Scientist: The target is a copper-binding protein from Pseudomonadota: MGKPAAGQTVHMANGKVTTVDTGTNVVTLAHEPVKSLNWPVMTMGFQVKDKMLLDKLIVGKTVDFEFTQAAKGYVITNE

The starting nanobody, numbered sequentially like the target, is: QVQLVESGGGSVQAGGSLRLSCAASGNVSDLKQMGWFRQGPGKEREGVASIILRSGKPYYTDSVKGRFTISQDNAKNTIYLQMNSLKPEDTAMYFCAGATFEFYGHIYEQFYSYWGRGTQVTVSS

Co-folded model of the target and the binder:
Amino acid sequence: MGKPAAGQTVHMANGKVTTVDTGTNVVTLAHEPVKSLNWPVMTMGFQVKDKMLLDKLIVGKTVDFEFTQAAKGYVITNE
Amino acid sequence: QVQLVESGGGSVQAGGSLRLSCAASGNVSDLKQMGWFRQGPGKEREGVASIILRSGKPYYTDSVKGRFTISQDNAKNTIYLQMNSLKPEDTAMYFCAGATFEFYGHIYEQFYSYWGRGTQVTVSS
């Protein structure tokens, strides 16, 4: 499902969905600071591998979500 | 892995122009964003400009707006920094950097995973 691999750190965030690219499965969110990573307020792209999660991420919606760091960016694992 | 190689640095008098190039090789499809950073004498490294490779959308730090232009040639896996109206305070080692995801509005050094060795730009008064 959208659960992270064993041993990965899960980060929690809150943000507004600004774009969804179904061709690349990348969702852009304008998110509040992420304390676990010392990230400021910013807008960035996240990979979404789970189609059910992708369908829940609707432009204009503010969501609480979980993500992990991958080799080439960040992957949403739960909403 | 991605390798980044800068070129085009050199010495120029104030008011002059230089064009930097940064060629990417290796797993270049991993790159989603590239940018330029600089480190002047006795200063911390700072972001200069960035570009989102799929759209060509640029971002600039305030001190270079209107003078510098970042651009890309995706067929050559290369970005450029056209530097006009150069000032002595632009003197720095300029680094090309690459990131594997897109982020907007600001140039955040911590998100760039690949770095070139730098090219020196020296602007004399």

Colleague: The structures and binding changes discussed here are computed predictions, not observations.

Scientist: What's the effect of the binder edit F111Y on binding?

Colleague: Negative, and strongly so in the prediction. F111, in the binder's CDR3 loop, rests against target W39 and M42. With tyrosine, the binder has no reliable placement. The added hydroxyl may be unwelcome against those greasy side chains.

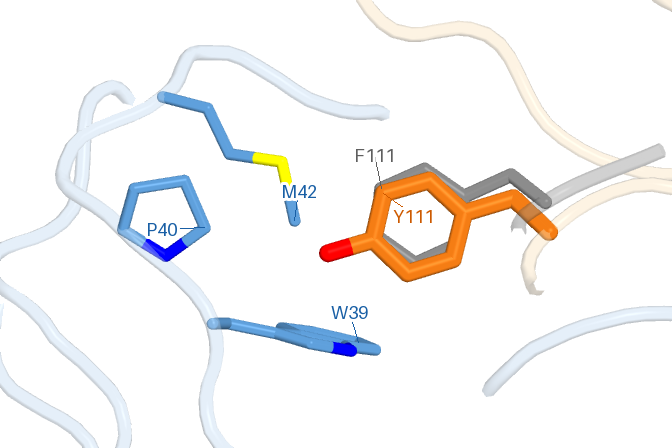
F111Y is shown with the old side chain in gray, the new one in orange, and target W39, P40 and M42 in blue. Throughout, dashed lines are the polar contacts of just the one model drawn; the discussion ignores those that don't recur across predictions.

Scientist: Would the F111L mutant hurt the binder's grip on the target?

Colleague: Yes, it is predicted to weaken binding, and the complex is again uncertain. Leucine is hydrophobic too, so target W39 and M42 seem to favor phenylalanine's flat, nonpolar ring in particular.

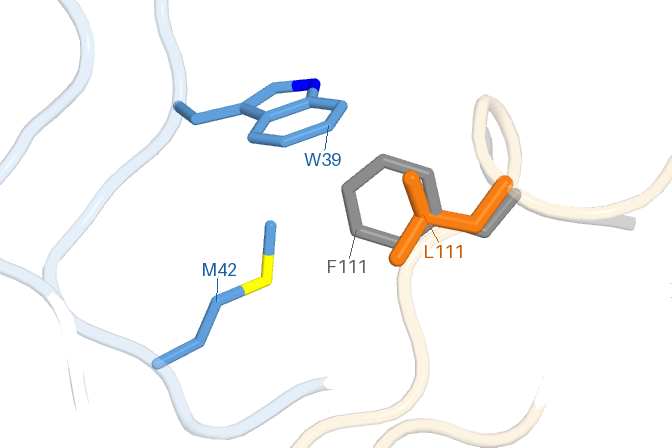
F111L is shown beside target W39 and M42.

Scientist: Tell me whether D30Q+F101D+F103L+Y104F binds better or worse than the best design so far.

Colleague: Far worse, by prediction, with no dependable bound structure. In the starting design, D30 in CDR1 forms a salt bridge with target K72. In CDR3, F101 lies against target M44, G73 and Y74, while F103 and Y104 also touch M44. Losing the charge pair or putting aspartate against a hydrophobic patch could hurt, but no edit can be singled out.

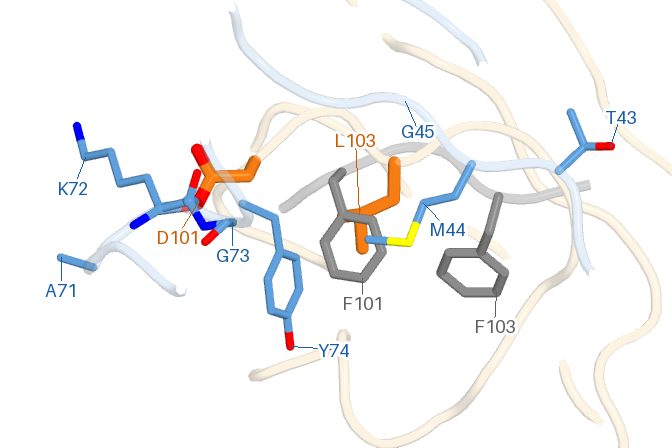
F101D+F103L is shown with target T43, M44, G45, A71, K72, G73 and Y74.

Scientist: Is Y104D something I'd regret ordering, binding-wise?

Colleague: Not really; predicted binding is about unchanged. Aspartate gives up tyrosine's packing against target T28, T43 and M44 but keeps the backbone hydrogen bond with T43. Binder H106 now reaches target P40, and binder F111 reaches target M44, which may compensate. The starting design remains the best design so far.

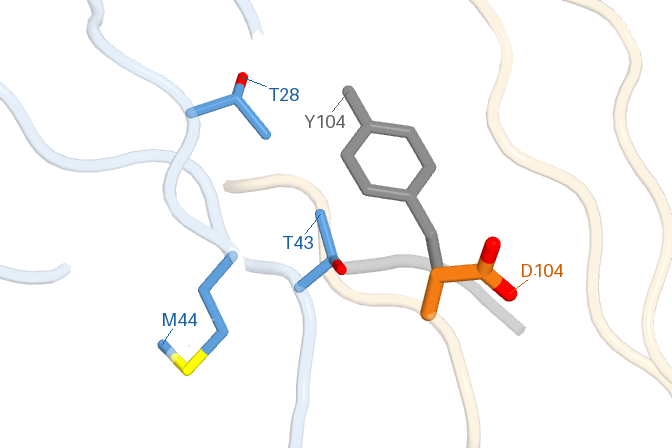
Y104D is shown near target T28, T43 and M44.

Scientist: What's the effect of Q33A on binding?

Colleague: Positive, as predicted by the model, so it carries forward. Neither side chain at this CDR1 position touches the target steadily, yet CDR3 contacts shift. Binder H106 gains target P40 and M42, Y108 gains target W39, and Y104 stops packing against target T43 and M44. Perhaps the smaller residue lets the loop settle differently.

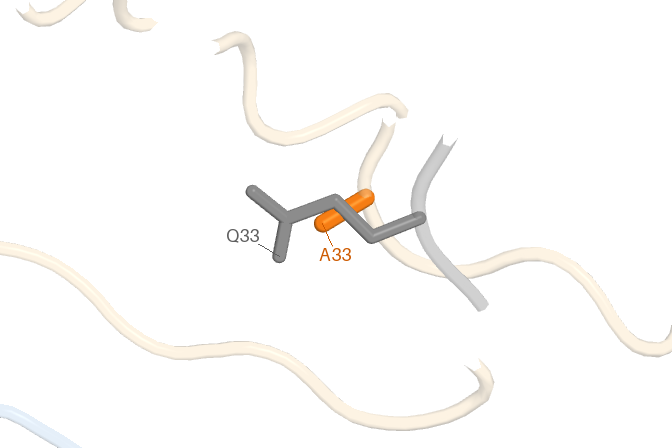
Q33A is shown with no target residue close enough to draw.

Scientist: Would adding Y104M hurt the binder's grip?

Colleague: Yes, it is expected to weaken binding. Methionine keeps the backbone hydrogen bond with target T43 and adds packing there, but binder H106 loses target M42. That neighboring loss may outweigh the local gain.

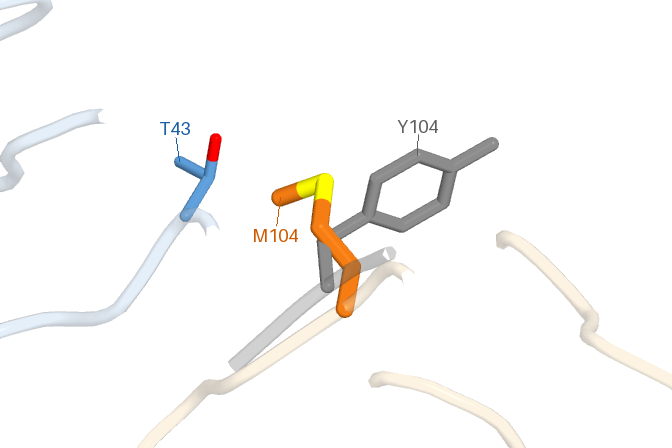
Y104M is shown next to target T43.

Scientist: Does F101G leave binding better or worse than the best design so far?

Colleague: Much worse in the prediction, which settles on no trustworthy arrangement. Glycine removes the ring that covers target M44, G73 and Y74, and makes the backbone more flexible. That ring is probably an anchor.

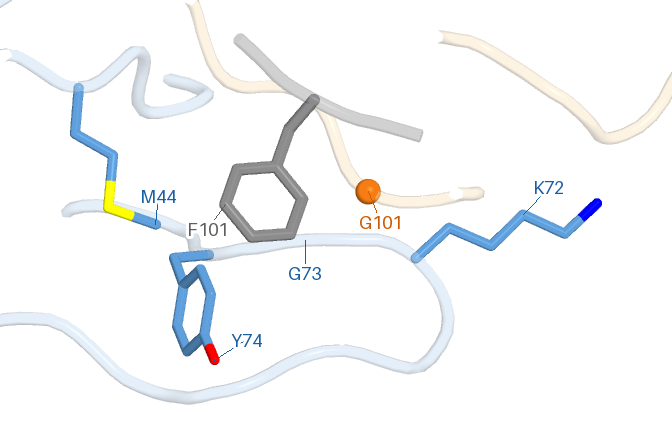
F101G is shown with target M44, K72, G73 and Y74.

Scientist: Would I regret ordering E102T+Y104R+Y108H+F111L?

Colleague: Probably; computed binding gets far worse, and the new contacts can't be assigned reliably. Beforehand, binder E102 and Y104 pair with the target backbone at G45 and T43. Binder Y108 covers target W39 and P40, and F111 covers target W39, M42 and M44. F111L is unfavorable alone and may contribute, but its share here is unknown.

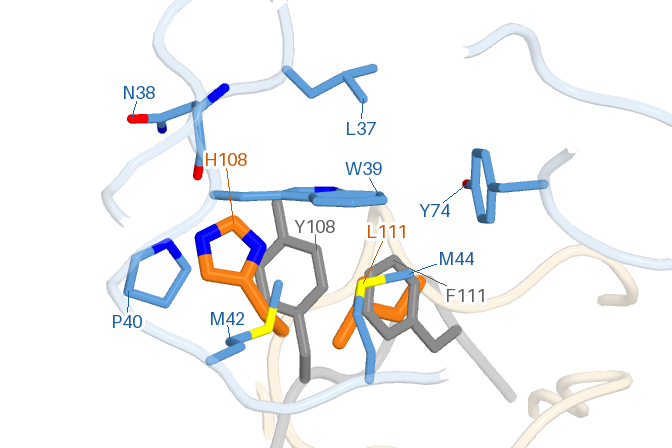
Y108H+F111L is shown with target L37, N38, W39, P40, M42, M44 and Y74.

Scientist: What does Y108M do for binding?

Colleague: The predicted effect is positive. This CDR3 residue keeps target P40 and trades W39 for M42, while binder F103 also gains target M42. A flexible, nonpolar methionine may fit that surface better than a rigid ring. The best design so far now carries Q33A+Y108M.

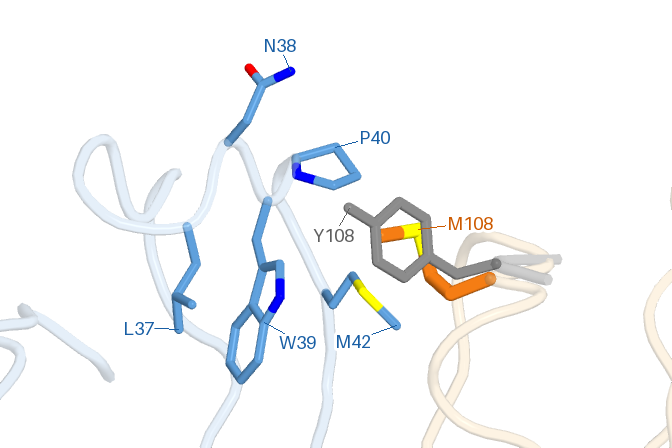
Y108M is shown alongside target L37, N38, W39, P40 and M42.

Scientist: Would the F103I mutant loosen the binder's hold?

Colleague: Yes, modelled binding weakens. Isoleucine still touches target M42, but binder M108 loses that residue and F111 loses target M44. A side chain that branches close to the backbone may disturb how its neighbors pack.

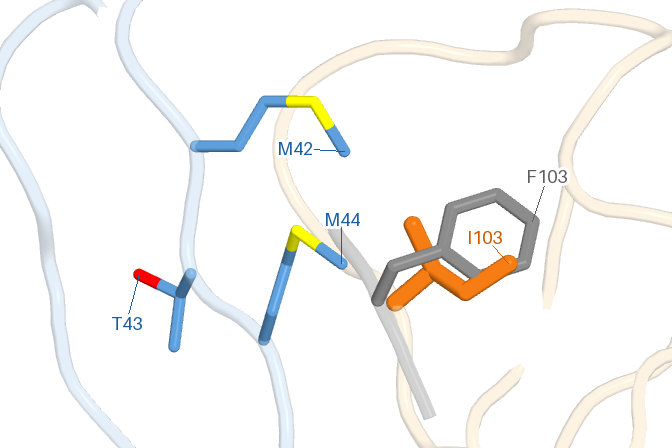
F103I is shown beside target M42, T43 and M44.

Scientist: Tell me whether E102Q leaves binding better or worse.

Colleague: Far worse, according to the prediction. Glutamine keeps glutamate's backbone hydrogen bond with target G45. The edit removes a negative charge, but the contacts don't explain the drop.

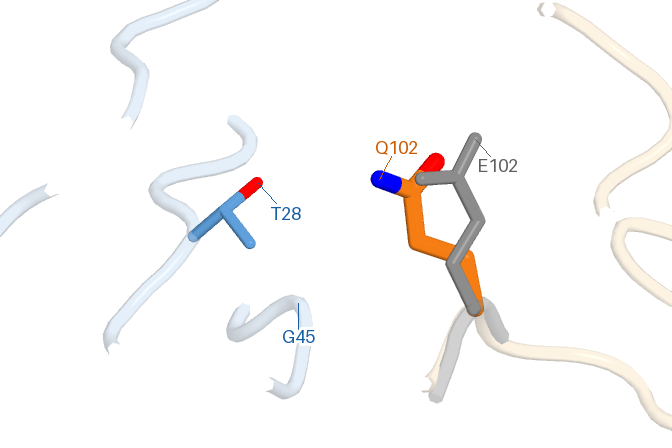
E102Q is shown near target T28 and G45.

Scientist: Is D30N+T100I+Y104D+H106P a mutant I'd regret ordering?

Colleague: Probably; predicted binding falls sharply. Neutral N30 loses the salt bridge with target K72. In CDR3, I100 still touches that lysine but lacks threonine's hydrogen bond to its backbone. D104 keeps the backbone bond with target T43, and P106 keeps target P40 while losing M42. A poorer hold on K72 is a plausible cause, though these edits aren't separated.

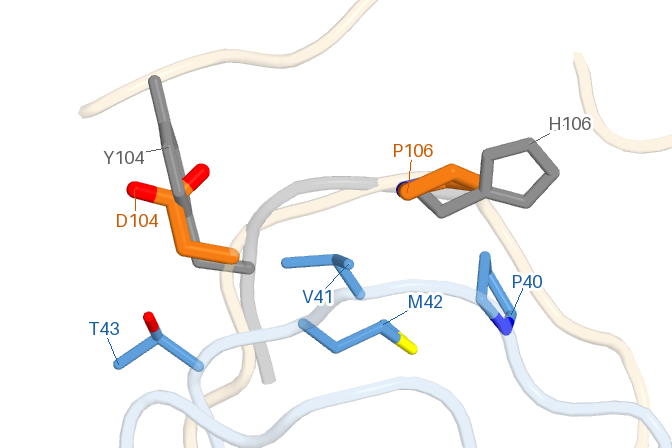
Y104D+H106P is shown with target P40, V41, M42 and T43.

Scientist: What's the effect of T100Y on binding?

Colleague: Negative, in the model. Tyrosine still leans on target K72, but the hydrogen bond to its backbone disappears, as it does with isoleucine. Threonine's short side chain probably puts a hydroxyl just where that backbone can use it.

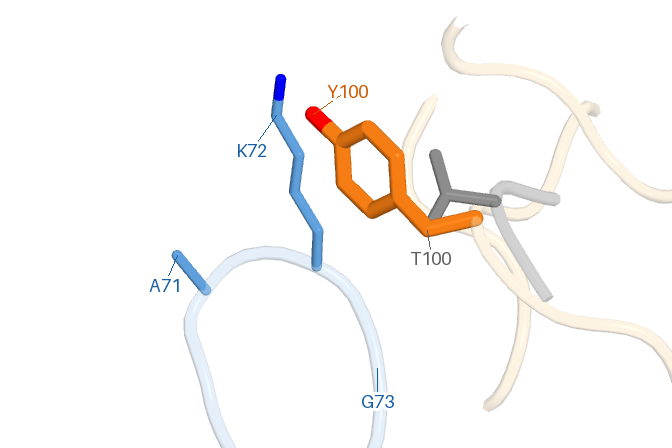
T100Y is shown next to target A71, K72 and G73.

Scientist: Would F101L hurt the binder's grip?

Colleague: Yes, it is predicted to weaken binding greatly. Leucine keeps target Y74 but no longer reaches M44 or G73. Binder T100 also stops packing against target K72, and H106 and M108 lose target M42. The full ring may help seat the whole loop.

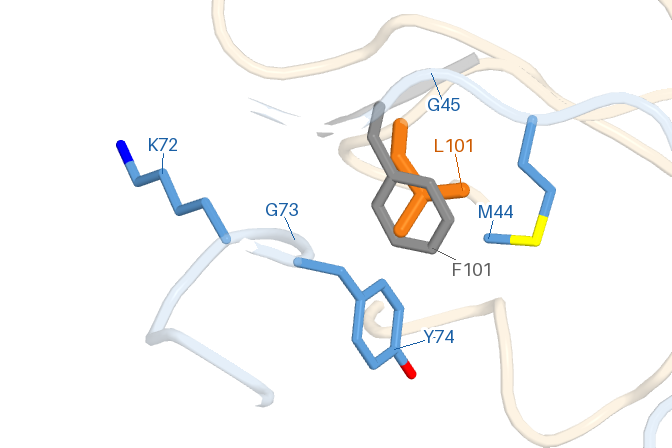
F101L is shown with target M44, G45, K72, G73 and Y74.

Scientist: And is F101Y better or worse than the best design so far?

Colleague: Far worse for computed binding, although tyrosine keeps the contacts with target M44, G73 and Y74. Binder F103 gains target M44, while M108 loses target M42. Those shifts hardly explain so large a drop; the site may have no room or partner for a hydroxyl.

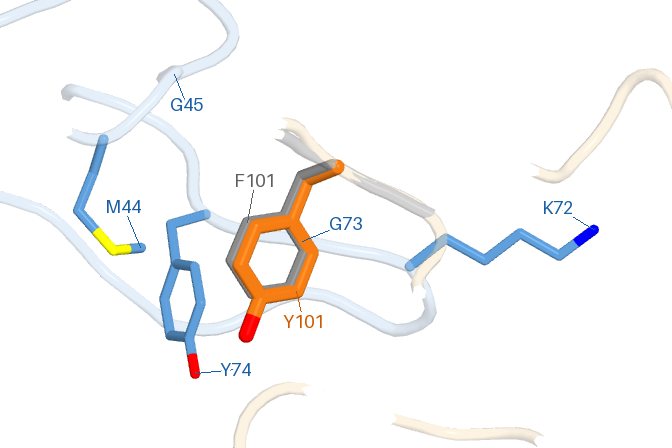
F101Y is shown beside target M44, G45, K72, G73 and Y74.

Scientist: Would I regret ordering H106M?

Colleague: Probably; expected binding gets much worse. Methionine at this CDR3 position touches target P40 and M42, as histidine does, and binder D30 and Y104 gain packing against target K72 and T43, respectively. However, binder T100 loses its hydrogen bond to target K72, and F103 and M108 both lose target M42. The cost seems to lie in unsettling the rest of the loop.

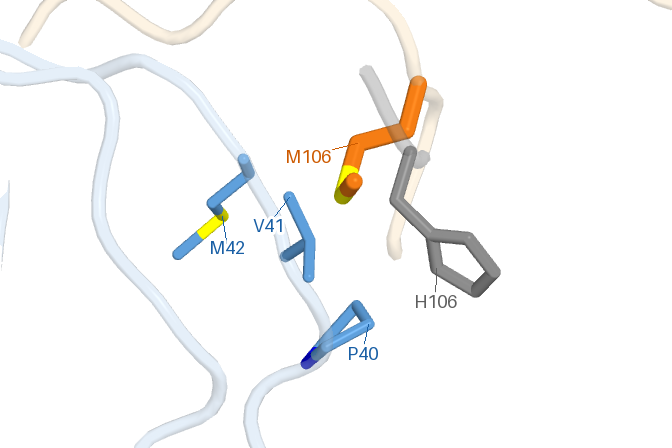
H106M is shown near target P40, V41 and M42.

Scientist: What's the effect of I52G+E102Q+Y104W+H106P?

Colleague: Positive for predicted binding, making this the best design so far. Position 52, in CDR2, has no steady target contact before or after. Q102 and W104 keep the backbone bonds with target G45 and T43, P106 keeps target P40 but loses M42, and binder D30 gains packing against target K72. E102Q is very unfavorable alone, so its context appears to matter. Glycine and proline might reshape the loops, but no single edit can take the credit.

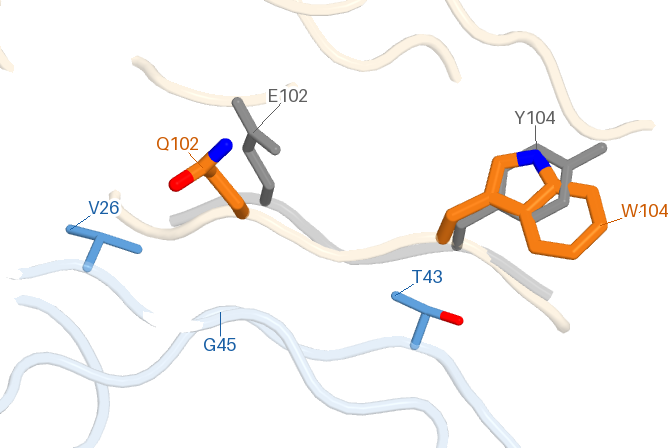
E102Q+Y104W is shown with target V26, T43 and G45.

Scientist: Which design comes out best overall?

Colleague: The one carrying Q33A+I52G+E102Q+Y104W+H106P+Y108M, which is predicted to bind far better than the start. Its interface is confidently modelled and also includes a salt bridge from R54 in the binder's CDR2 to target D21.

Its sequence is: QVQLVESGGGSVQAGGSLRLSCAASGNVSDLKAMGWFRQGPGKEREGVASIGLRSGKPYYTDSVKGRFTISQDNAKNTIYLQMNSLKPEDTAMYFCAGATFQFWGPIMEQFYSYWGRGTQVTVSS

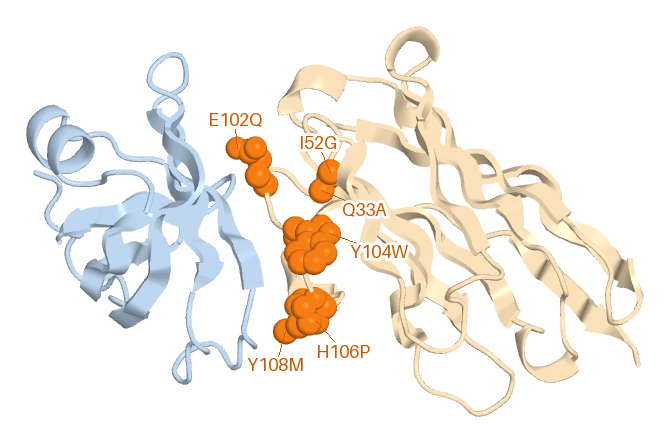
The final complex is shown with the target in pale blue, the binder in pale orange, and side chains that differ from the start as orange spheres.

Scientist: So what does this target want from a binder?

Colleague: The predictions favor a CDR3 that pairs its backbone, at positions 102 and 104, with the target strand at G45 and T43, and covers the nearby hydrophobic surface. They favor phenylalanine at binder 101 against target M44, G73 and Y74, at 103 against M42 and M44, and at 111 against W39, M42 and M44. Methionine at binder 108 suits target P40 and M42. Around target K72, they favor keeping the binder's small hydroxyl-bearing T100 and probably its acidic D30, which is never edited alone. Away from direct contact, alanine is preferred to glutamine at binder 33.

They argue against shrinking the binder's F101 or F111 or adding a hydroxyl to either, and against tyrosine at 100, isoleucine at 103 and methionine at 104 or 106. Binder G52, Q102, W104 and P106 are supported only as a set, so the predictions favor keeping them together.